Mutating an antibody Fv against Neptunomonas YfcL

The target is the YfcL protein from Neptunomonas, or possibly one domain of it. The site is a largely helical surface toward its C-terminus, where charged side chains lie among small and hydrophobic ones.

Target sequence: MPKTNGDTLYNWLLQQELQGDDDRRFYSSYLLGHVSLALADTEELPEQFIERLNQGLNDAIPDDKLSEKDIEGIHALLAEGLK

Starting Fv: VH: DVQLQESGPSLVKPSQTLSLTCSVTGDPELVEKVSWIRKFPGNRLEYMGFVNYDGNTFYNPSLKSRISITRDTSKNQYYLDLNSVTTEDTATYYCANEFFNYWGQGTLVTVSA VL: DIVLTQSPATLSVTPGNSVSLSCRASQSIVNYLHWYQQKSHESPRLLIKYASWLQSGIPSRFSGSGSGTDFTLSINSVETEDFGMYFCQQSFEDPLTFGGGTKLEIK

Modelled complex:
């Protein structure tokens, strides 16, 4: 959906980063970086935001050597933010 | 290095409570949530619910108030109770960890008069 | 509840050929789609998480793709040990739900 979904997710993640415990702050900070890139990359085609975000995460997570717990936490937080 | 194993009766009468135990061995510290899943005859899978390390639970609304999932951390055991069973509760019951990469072997429970 | 529809229900293939199995969600689940294999008398075996992440110990001939509502599990050059049931499962919202499965059998 349009830029509203991506901007809404970004602002919601900022609140999670400010208010969360250590794990939630880490997961939200990780997602904010990828959300920012996806927003920049889909500025002219906002309907592609979710696909671009997902692609960025799929590319980066294996290289960042995250634990299985952290990968699950990142995805759980993202799912929460997209509802 | 986590092993899960289901145990309990293989035959239960209608209207009774089905009670199963999931025992976690190997490195049980690595298991923070246990889920129960069942497979009906005909290969249909149903997610039943979970209990996590903190004791918080989720139950599938399809099971309403018939289900209870509990744990005993001192024994590394997790329990499934399903009340008021009918023949439609006949299934193979599995427990699995939070990542679904470790499953028990499954236990067939038949509900029959 | 999110419904996952798998097709075909049965897929017959000669070993060595490649196949694709479909899973369709009743609403967008982003990439929160996971694939399992279950052979007779065995527990489900996790193959792929988050649409495309191949799990440790799973042969590289397995791959997953898709996002939103349409997902595909591909098996390149099917081997005899690959025959069995394949299930998709979503974790986007509770309750978690499974597809009805695709039976992969020898042609």
């Amino acid at each position: 959906m349009p830029k509203t979904n991506g901007d809404t997710l970004y602002n919601w993640l900022l609140q999670q980063e400010l208010q969360g415990d250590d794990d939630r702050r880490f997961y939200s900070s990780y997602l904010l970086g990828h959300v920012s890139l996806a927003l920049a990359d889909t500025e002219e085609l906002p309907e592609q935001f979710i696909e671009r975000l997902n692609q960025g995460l799929n590319d980066a997570i294996p290289d960042d050597k995250l634990s299985e717990k952290d990968i699950e936490g990142i995805h759980a937080l993202l799912a929460e933010g997209l509802k | 290095d986590v092993q899960l194993q289901e145990s309990g009766p293989s035959l239960v009468k209608p209207s009774q409570t089905l009670s199963l135990t999931c025992s976690v061995t190997g490195d049980p510290e690595l298991v923070e949530k246990v889920s129960w899943i069942r497979k009906f005859p005909g290969n249909r899978l149903e997610y039943m619910g979970f209990v996590n390390y903190d004791g918080n639970t989720f139950y599938n609304p399809s099971l309403k108030s018939r289900i209870s999932i509990t744990r005993d951390t001192s024994k590394n055991q997790y329990y499934l109770d399903l009340n008021s069973v009918t023949t439609e509760d006949t299934a193979t019951y599995y427990c699995a960890n939070e990542f679904f990469n470790y499953w028990g072997q499954g236990t067939l429970v038949t509900v029959s008069a | 509840d999110i419904v996952l529809t798998q097709s075909p229900a049965t897929l017959s293939v000669t070993p060595g050929n490649s196949v694709s199995l479909s899973c369709r969600a009743s609403q967008s689940i982003v990439n929160y789609l996971h694939w399992y294999q279950q052979k007779s008398h065995e527990s489900p075996r996790l193959l792929i998480k988050y649409a495309s992440w191949l799990q440790s110990g799973i042969p590289s001939r397995f791959s997953g793709s898709g996002s939103g509502t349409d997902f595909t599990l591909s098996i390149n050059s099917v081997e005899t040990e690959d025959f069995g049931m394949y299930f998709c499962q979503q974790s986007f919202e509770d309750p978690l739900t499974f597809g009805g499965g695709t039976k992969l059998e020898i042609k």

Every structure here is a prediction, and every outcome is computed from those structures rather than measured. Residues are numbered sequentially along each chain, not by an antibody convention.

At the start, the light chain makes most of the contacts, spanning target I61 to K83, while the heavy chain meets target E68, K69 and E72. Each trial mutates the running best and is compared with it.

The first trial is light-chain F92W in CDR-L3. The phenylalanine rests against target A79, L82 and K83, with a backbone hydrogen bond to K83. The mutation is predicted to stabilize the complex greatly and becomes the running best. Tryptophan keeps the same partners, and light-chain S52 gains a hydrogen bond to target N58. The larger ring probably covers this mostly nonpolar patch more fully.

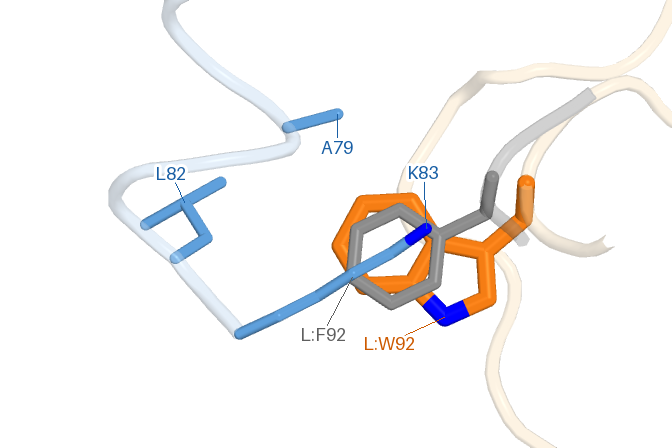
Light-chain F92W beside target A79, L82 and K83, with the old side chain in gray, the new one in orange and target residues in blue. The close-ups each come from a single predicted structure, whose polar contacts are dashed; the text goes by what most predictions agree on, which may be fewer bonds.

Next comes light-chain Y32F in CDR-L1, where tyrosine lies against target H75 and A79 and hydrogen-bonds to their backbone. The variant ranks about the same and is not kept. Phenylalanine preserves the packing without those bonds, while light-chain N31 gains a hydrogen bond to target N54. The ring seems to matter more than its hydroxyl.

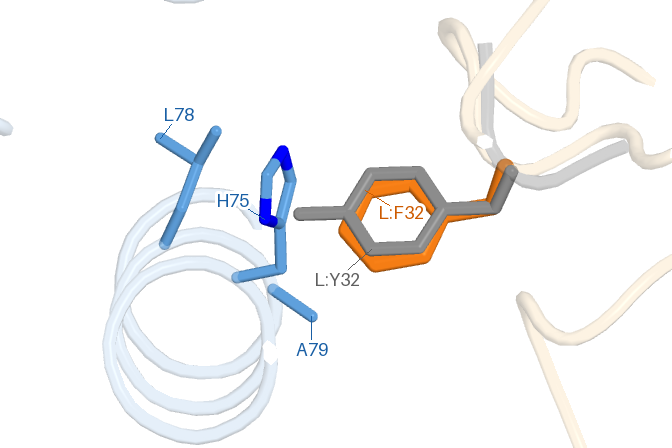
Light-chain Y32F with target H75, L78 and A79.

Light-chain Q55E changes a CDR-L2 glutamine that only grazes target E68. The modelled interface deteriorates, so glutamine stays. The new glutamate puts a negative charge near E68, and light-chain K49 switches its salt bridge from target E72 to E68. Repulsion and the displaced bridge may both contribute.

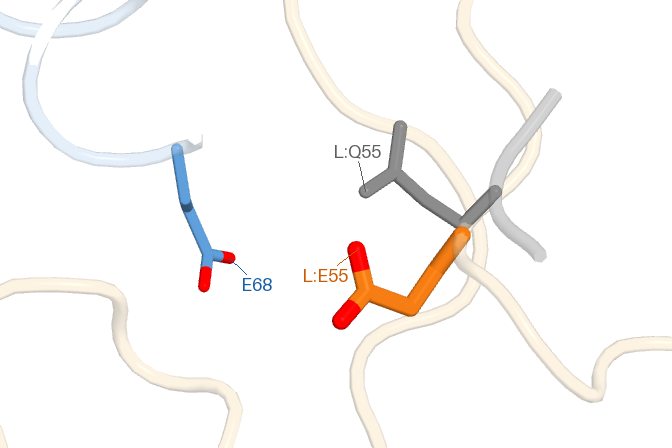
Light-chain Q55E with target E68.

In CDR-L3, light-chain E93F replaces a glutamate in marginal contact with target K83. This variant ranks far lower and is dropped. Phenylalanine finds no lasting partner. So small a contact change hardly explains the result, though the glutamate may offer longer-range attraction to the lysine.

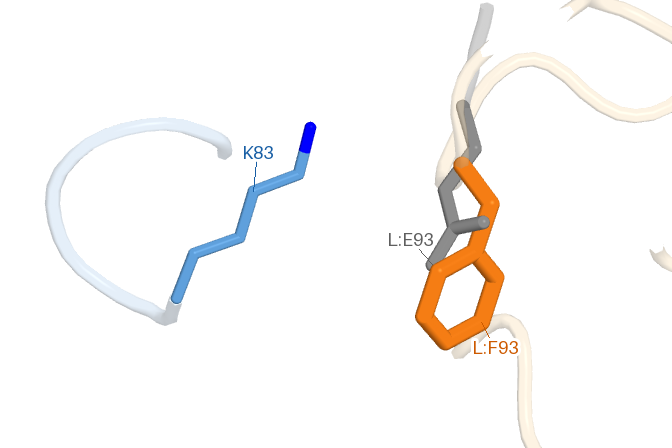
Light-chain E93F with target K83.

Heavy-chain F99K alters the CDR-H3 ring that lies across target E68, K69 and E72. The mutation is predicted to destabilize the complex and is discarded. Despite the nearby glutamates, lysine makes no stable contact. Light-chain W53 now touches target E68, and light-chain S52 loses its bond to target N58. Charged side chains also have nonpolar stems, and these apparently suit a ring better than a flexible lysine.

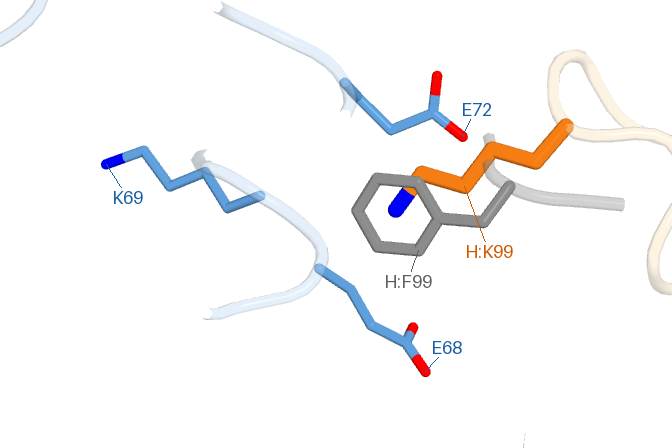
Heavy-chain F99K with target E68, K69 and E72.

The following trial is light-chain W53Y in CDR-L2, where tryptophan sits against target I61 and I71. It ranks higher and becomes the running best. Tyrosine retains both isoleucines and adds target P62, suggesting that a less bulky side chain settles more easily into this hydrophobic patch.

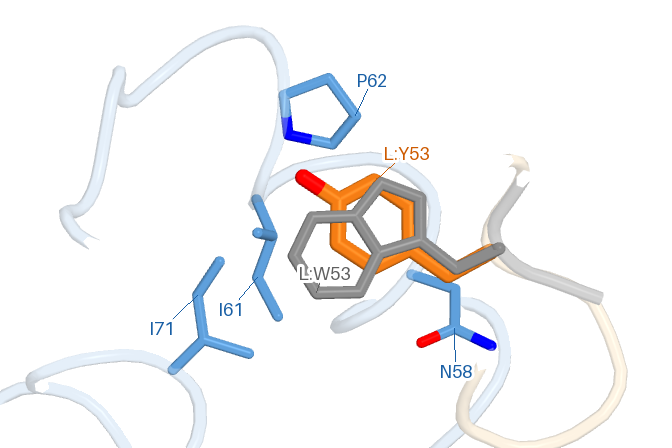
Light-chain W53Y with target N58, I61, P62 and I71.

Heavy-chain E98P mutates a CDR-H3 residue with no consistent target contact. The modelled interface deteriorates sharply, and the mutation is set aside. Proline makes no lasting contact either, but the pose shifts and heavy-chain F99 loses its packing on target E68, K69 and E72. New contacts from heavy-chain E32 to target K69, and a salt bridge from heavy-chain K33 to target E72, do not compensate. Proline's restricted backbone may reshape the loop that presents F99.

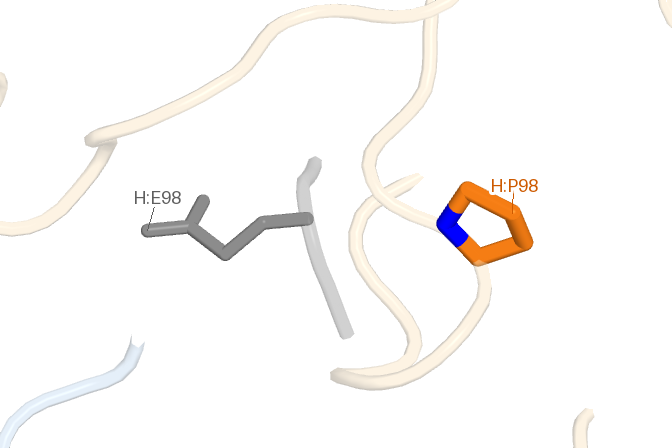
Heavy-chain E98P, with the old binder laid onto the new pose and no target residue close enough to draw.

Light-chain S28L changes a CDR-L1 serine that touches target M1. The ranking is essentially unchanged, and serine stays. Leucine reaches target P2 as well, but chain ends are often mobile, so packing there may be worth little.

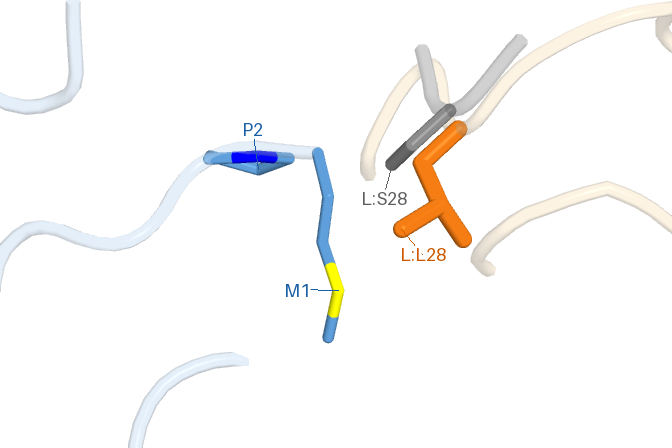
Light-chain S28L with target M1 and P2.

The next trial pairs light-chain S52L and W92P. The serine hydrogen-bonds to target N58, while the tryptophan covers target A79, L82 and K83 and bonds to K83 through its backbone. The pair ranks far lower and is rejected. No reliable pose emerges, so new contacts cannot be read. Leucine lacks the hydroxyl, and proline removes the large ring while constraining the backbone, but their effects cannot be separated.

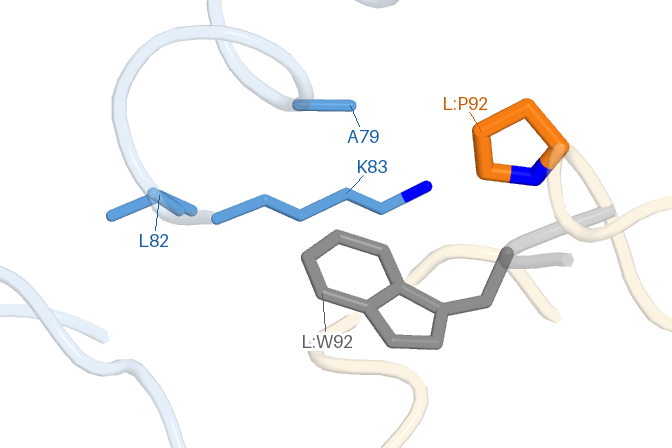
Light-chain W92P, with the variant laid onto the earlier design's pose beside target A79, L82 and K83.

Light-chain W92F alone restores the starting residue in place of the tryptophan on target A79, L82 and K83. It is predicted to destabilize the complex strongly, so tryptophan remains. Phenylalanine keeps A79, K83 and the backbone bond but loses L82. The starting phenylalanine did touch L82, so overall coverage is a likelier explanation than that contact alone.

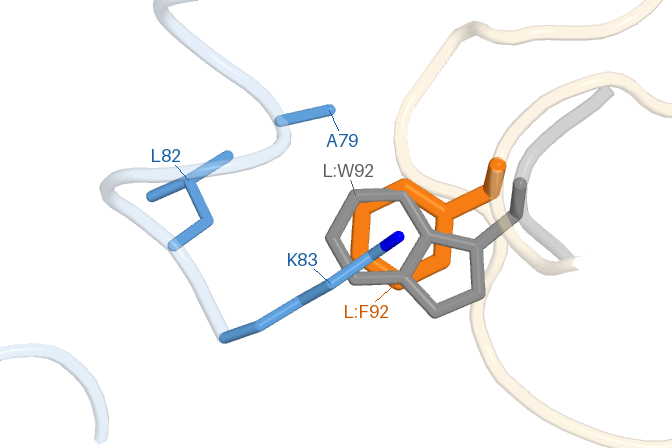
Light-chain W92F with target A79, L82 and K83.

Another trial combines light-chain Y32F and Y53L. Y32 packs against and hydrogen-bonds to target H75 and A79, while Y53 touches target I61, P62 and I71. The modelled interface improves, and both mutations enter the running best. F32 keeps the packing without the bonds. L53 contacts target N58, I61 and P62, and light-chain Y50 takes over contact with target I71. The earlier neutral result for Y32F points toward leucine as the source of the gain, perhaps through a closer fit, but Y53L is not tested alone.

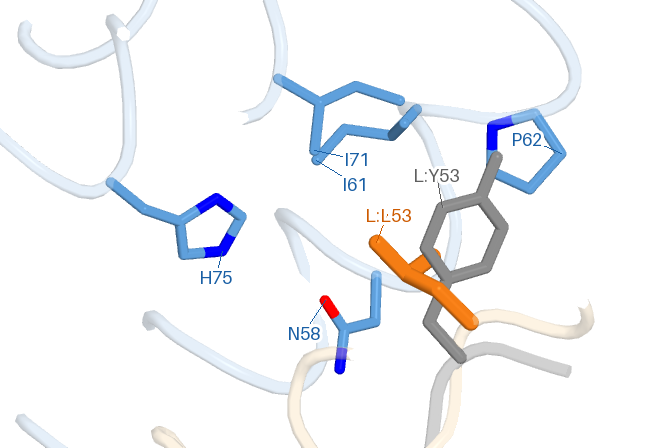
Light-chain Y53L with target N58, I61, P62, I71 and H75.

Light-chain L53V then shortens the side chain resting on target N58, I61 and P62. The variant ranks lower, and leucine is retained. Valine only brushes N58 and I61 and loses P62. This patch appears to favor moderate size, with tryptophan too bulky and valine too short.

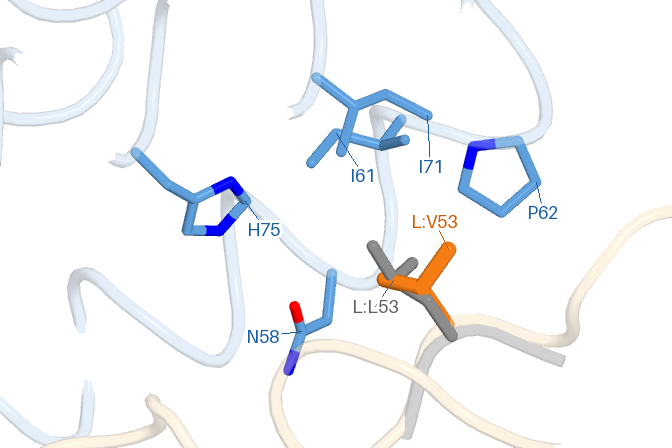
Light-chain L53V with target N58, I61, P62, I71 and H75.

Light-chain F32L and K49S are tried together. F32 lies on target H75 and A79, and the framework residue K49 forms a salt bridge with target E72. The modelled interface deteriorates greatly, and neither is kept. L32 scarcely reaches A79, S49 has no stable partner, and light-chain Y50 loses its hydrogen bond and packing with target E72. Light-chain N31 does gain a hydrogen bond to target H75. The lost ring, the lost interactions with E72, or both could be responsible.

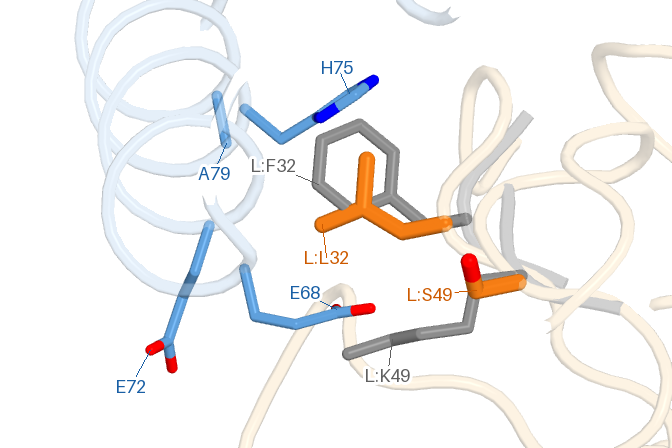
Light-chain F32L and K49S with target E68, E72, H75 and A79.

Light-chain N31D is paired with W92F. The asparagine, in CDR-L1, touches target N54, and the tryptophan spans target A79, L82 and K83. This combination ranks much lower and is dropped. D31 still touches N54, whereas F92 holds only K83, through packing and the backbone bond. W92F alone was already costly on an earlier design, so it may account for the result, leaving the effect of aspartate unresolved.

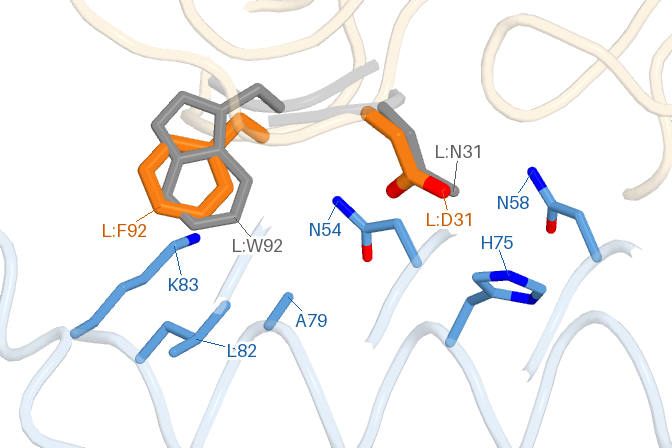
Light-chain W92F and N31D with target N54, N58, H75, A79, L82 and K83.

Light-chain W92Y puts a different aromatic residue in place of the tryptophan on target A79, L82 and K83. It is predicted to destabilize the complex substantially and is not adopted. Tyrosine keeps A79, K83 and the backbone bond but misses L82. A hydroxyl apparently cannot replace the breadth of tryptophan's fused rings.

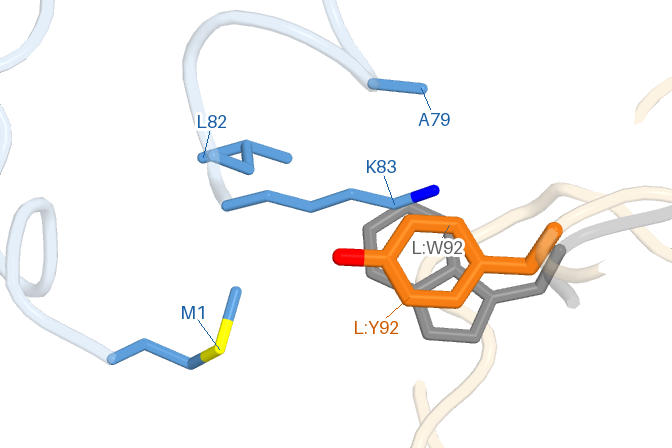
Light-chain W92Y with target M1, A79, L82 and K83.

The best design overall carries light-chain Y32F, W53L and F92W, with the heavy chain unchanged. It ranks far higher than the start and its interface is predicted with confidence, although whether it really binds is unknown.

Final Fv: VH: DVQLQESGPSLVKPSQTLSLTCSVTGDPELVEKVSWIRKFPGNRLEYMGFVNYDGNTFYNPSLKSRISITRDTSKNQYYLDLNSVTTEDTATYYCANEFFNYWGQGTLVTVSA VL: DIVLTQSPATLSVTPGNSVSLSCRASQSIVNFLHWYQQKSHESPRLLIKYASLLQSGIPSRFSGSGSGTDFTLSINSVETEDFGMYFCQQSWEDPLTFGGGTKLEIK

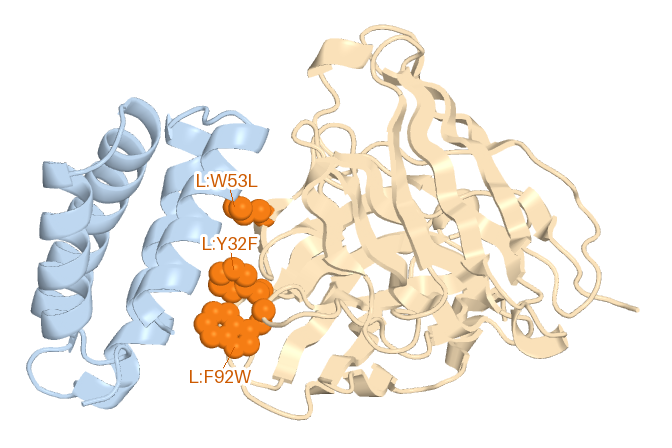
The final complex, with the target in pale blue, the binder in pale orange and side chains that differ from the start as orange spheres.

Against this target, the predictions favor nonpolar side chains sized to each patch. The clearest preference is for tryptophan at light-chain 92, over target A79, L82 and K83, with light-chain V30 also touching L82. Target N58, I61 and P62 suit a medium side chain such as leucine at light-chain 53. Target H75 and A79 accept either phenylalanine or tyrosine at light-chain 32, and the stems of target E68, K69 and E72 favor phenylalanine over lysine at heavy-chain 99.

Around that packing, the favored models keep light-chain K49 and Y50 engaged with target E72, light-chain S52 bonded to target N58, and glutamate at light-chain 93. The predictions argue against smaller rings at light-chain 92, valine at light-chain 53, a negative charge beside target E68, and proline at heavy-chain 98, and they show no clear reward for extra packing at the target's N-terminus.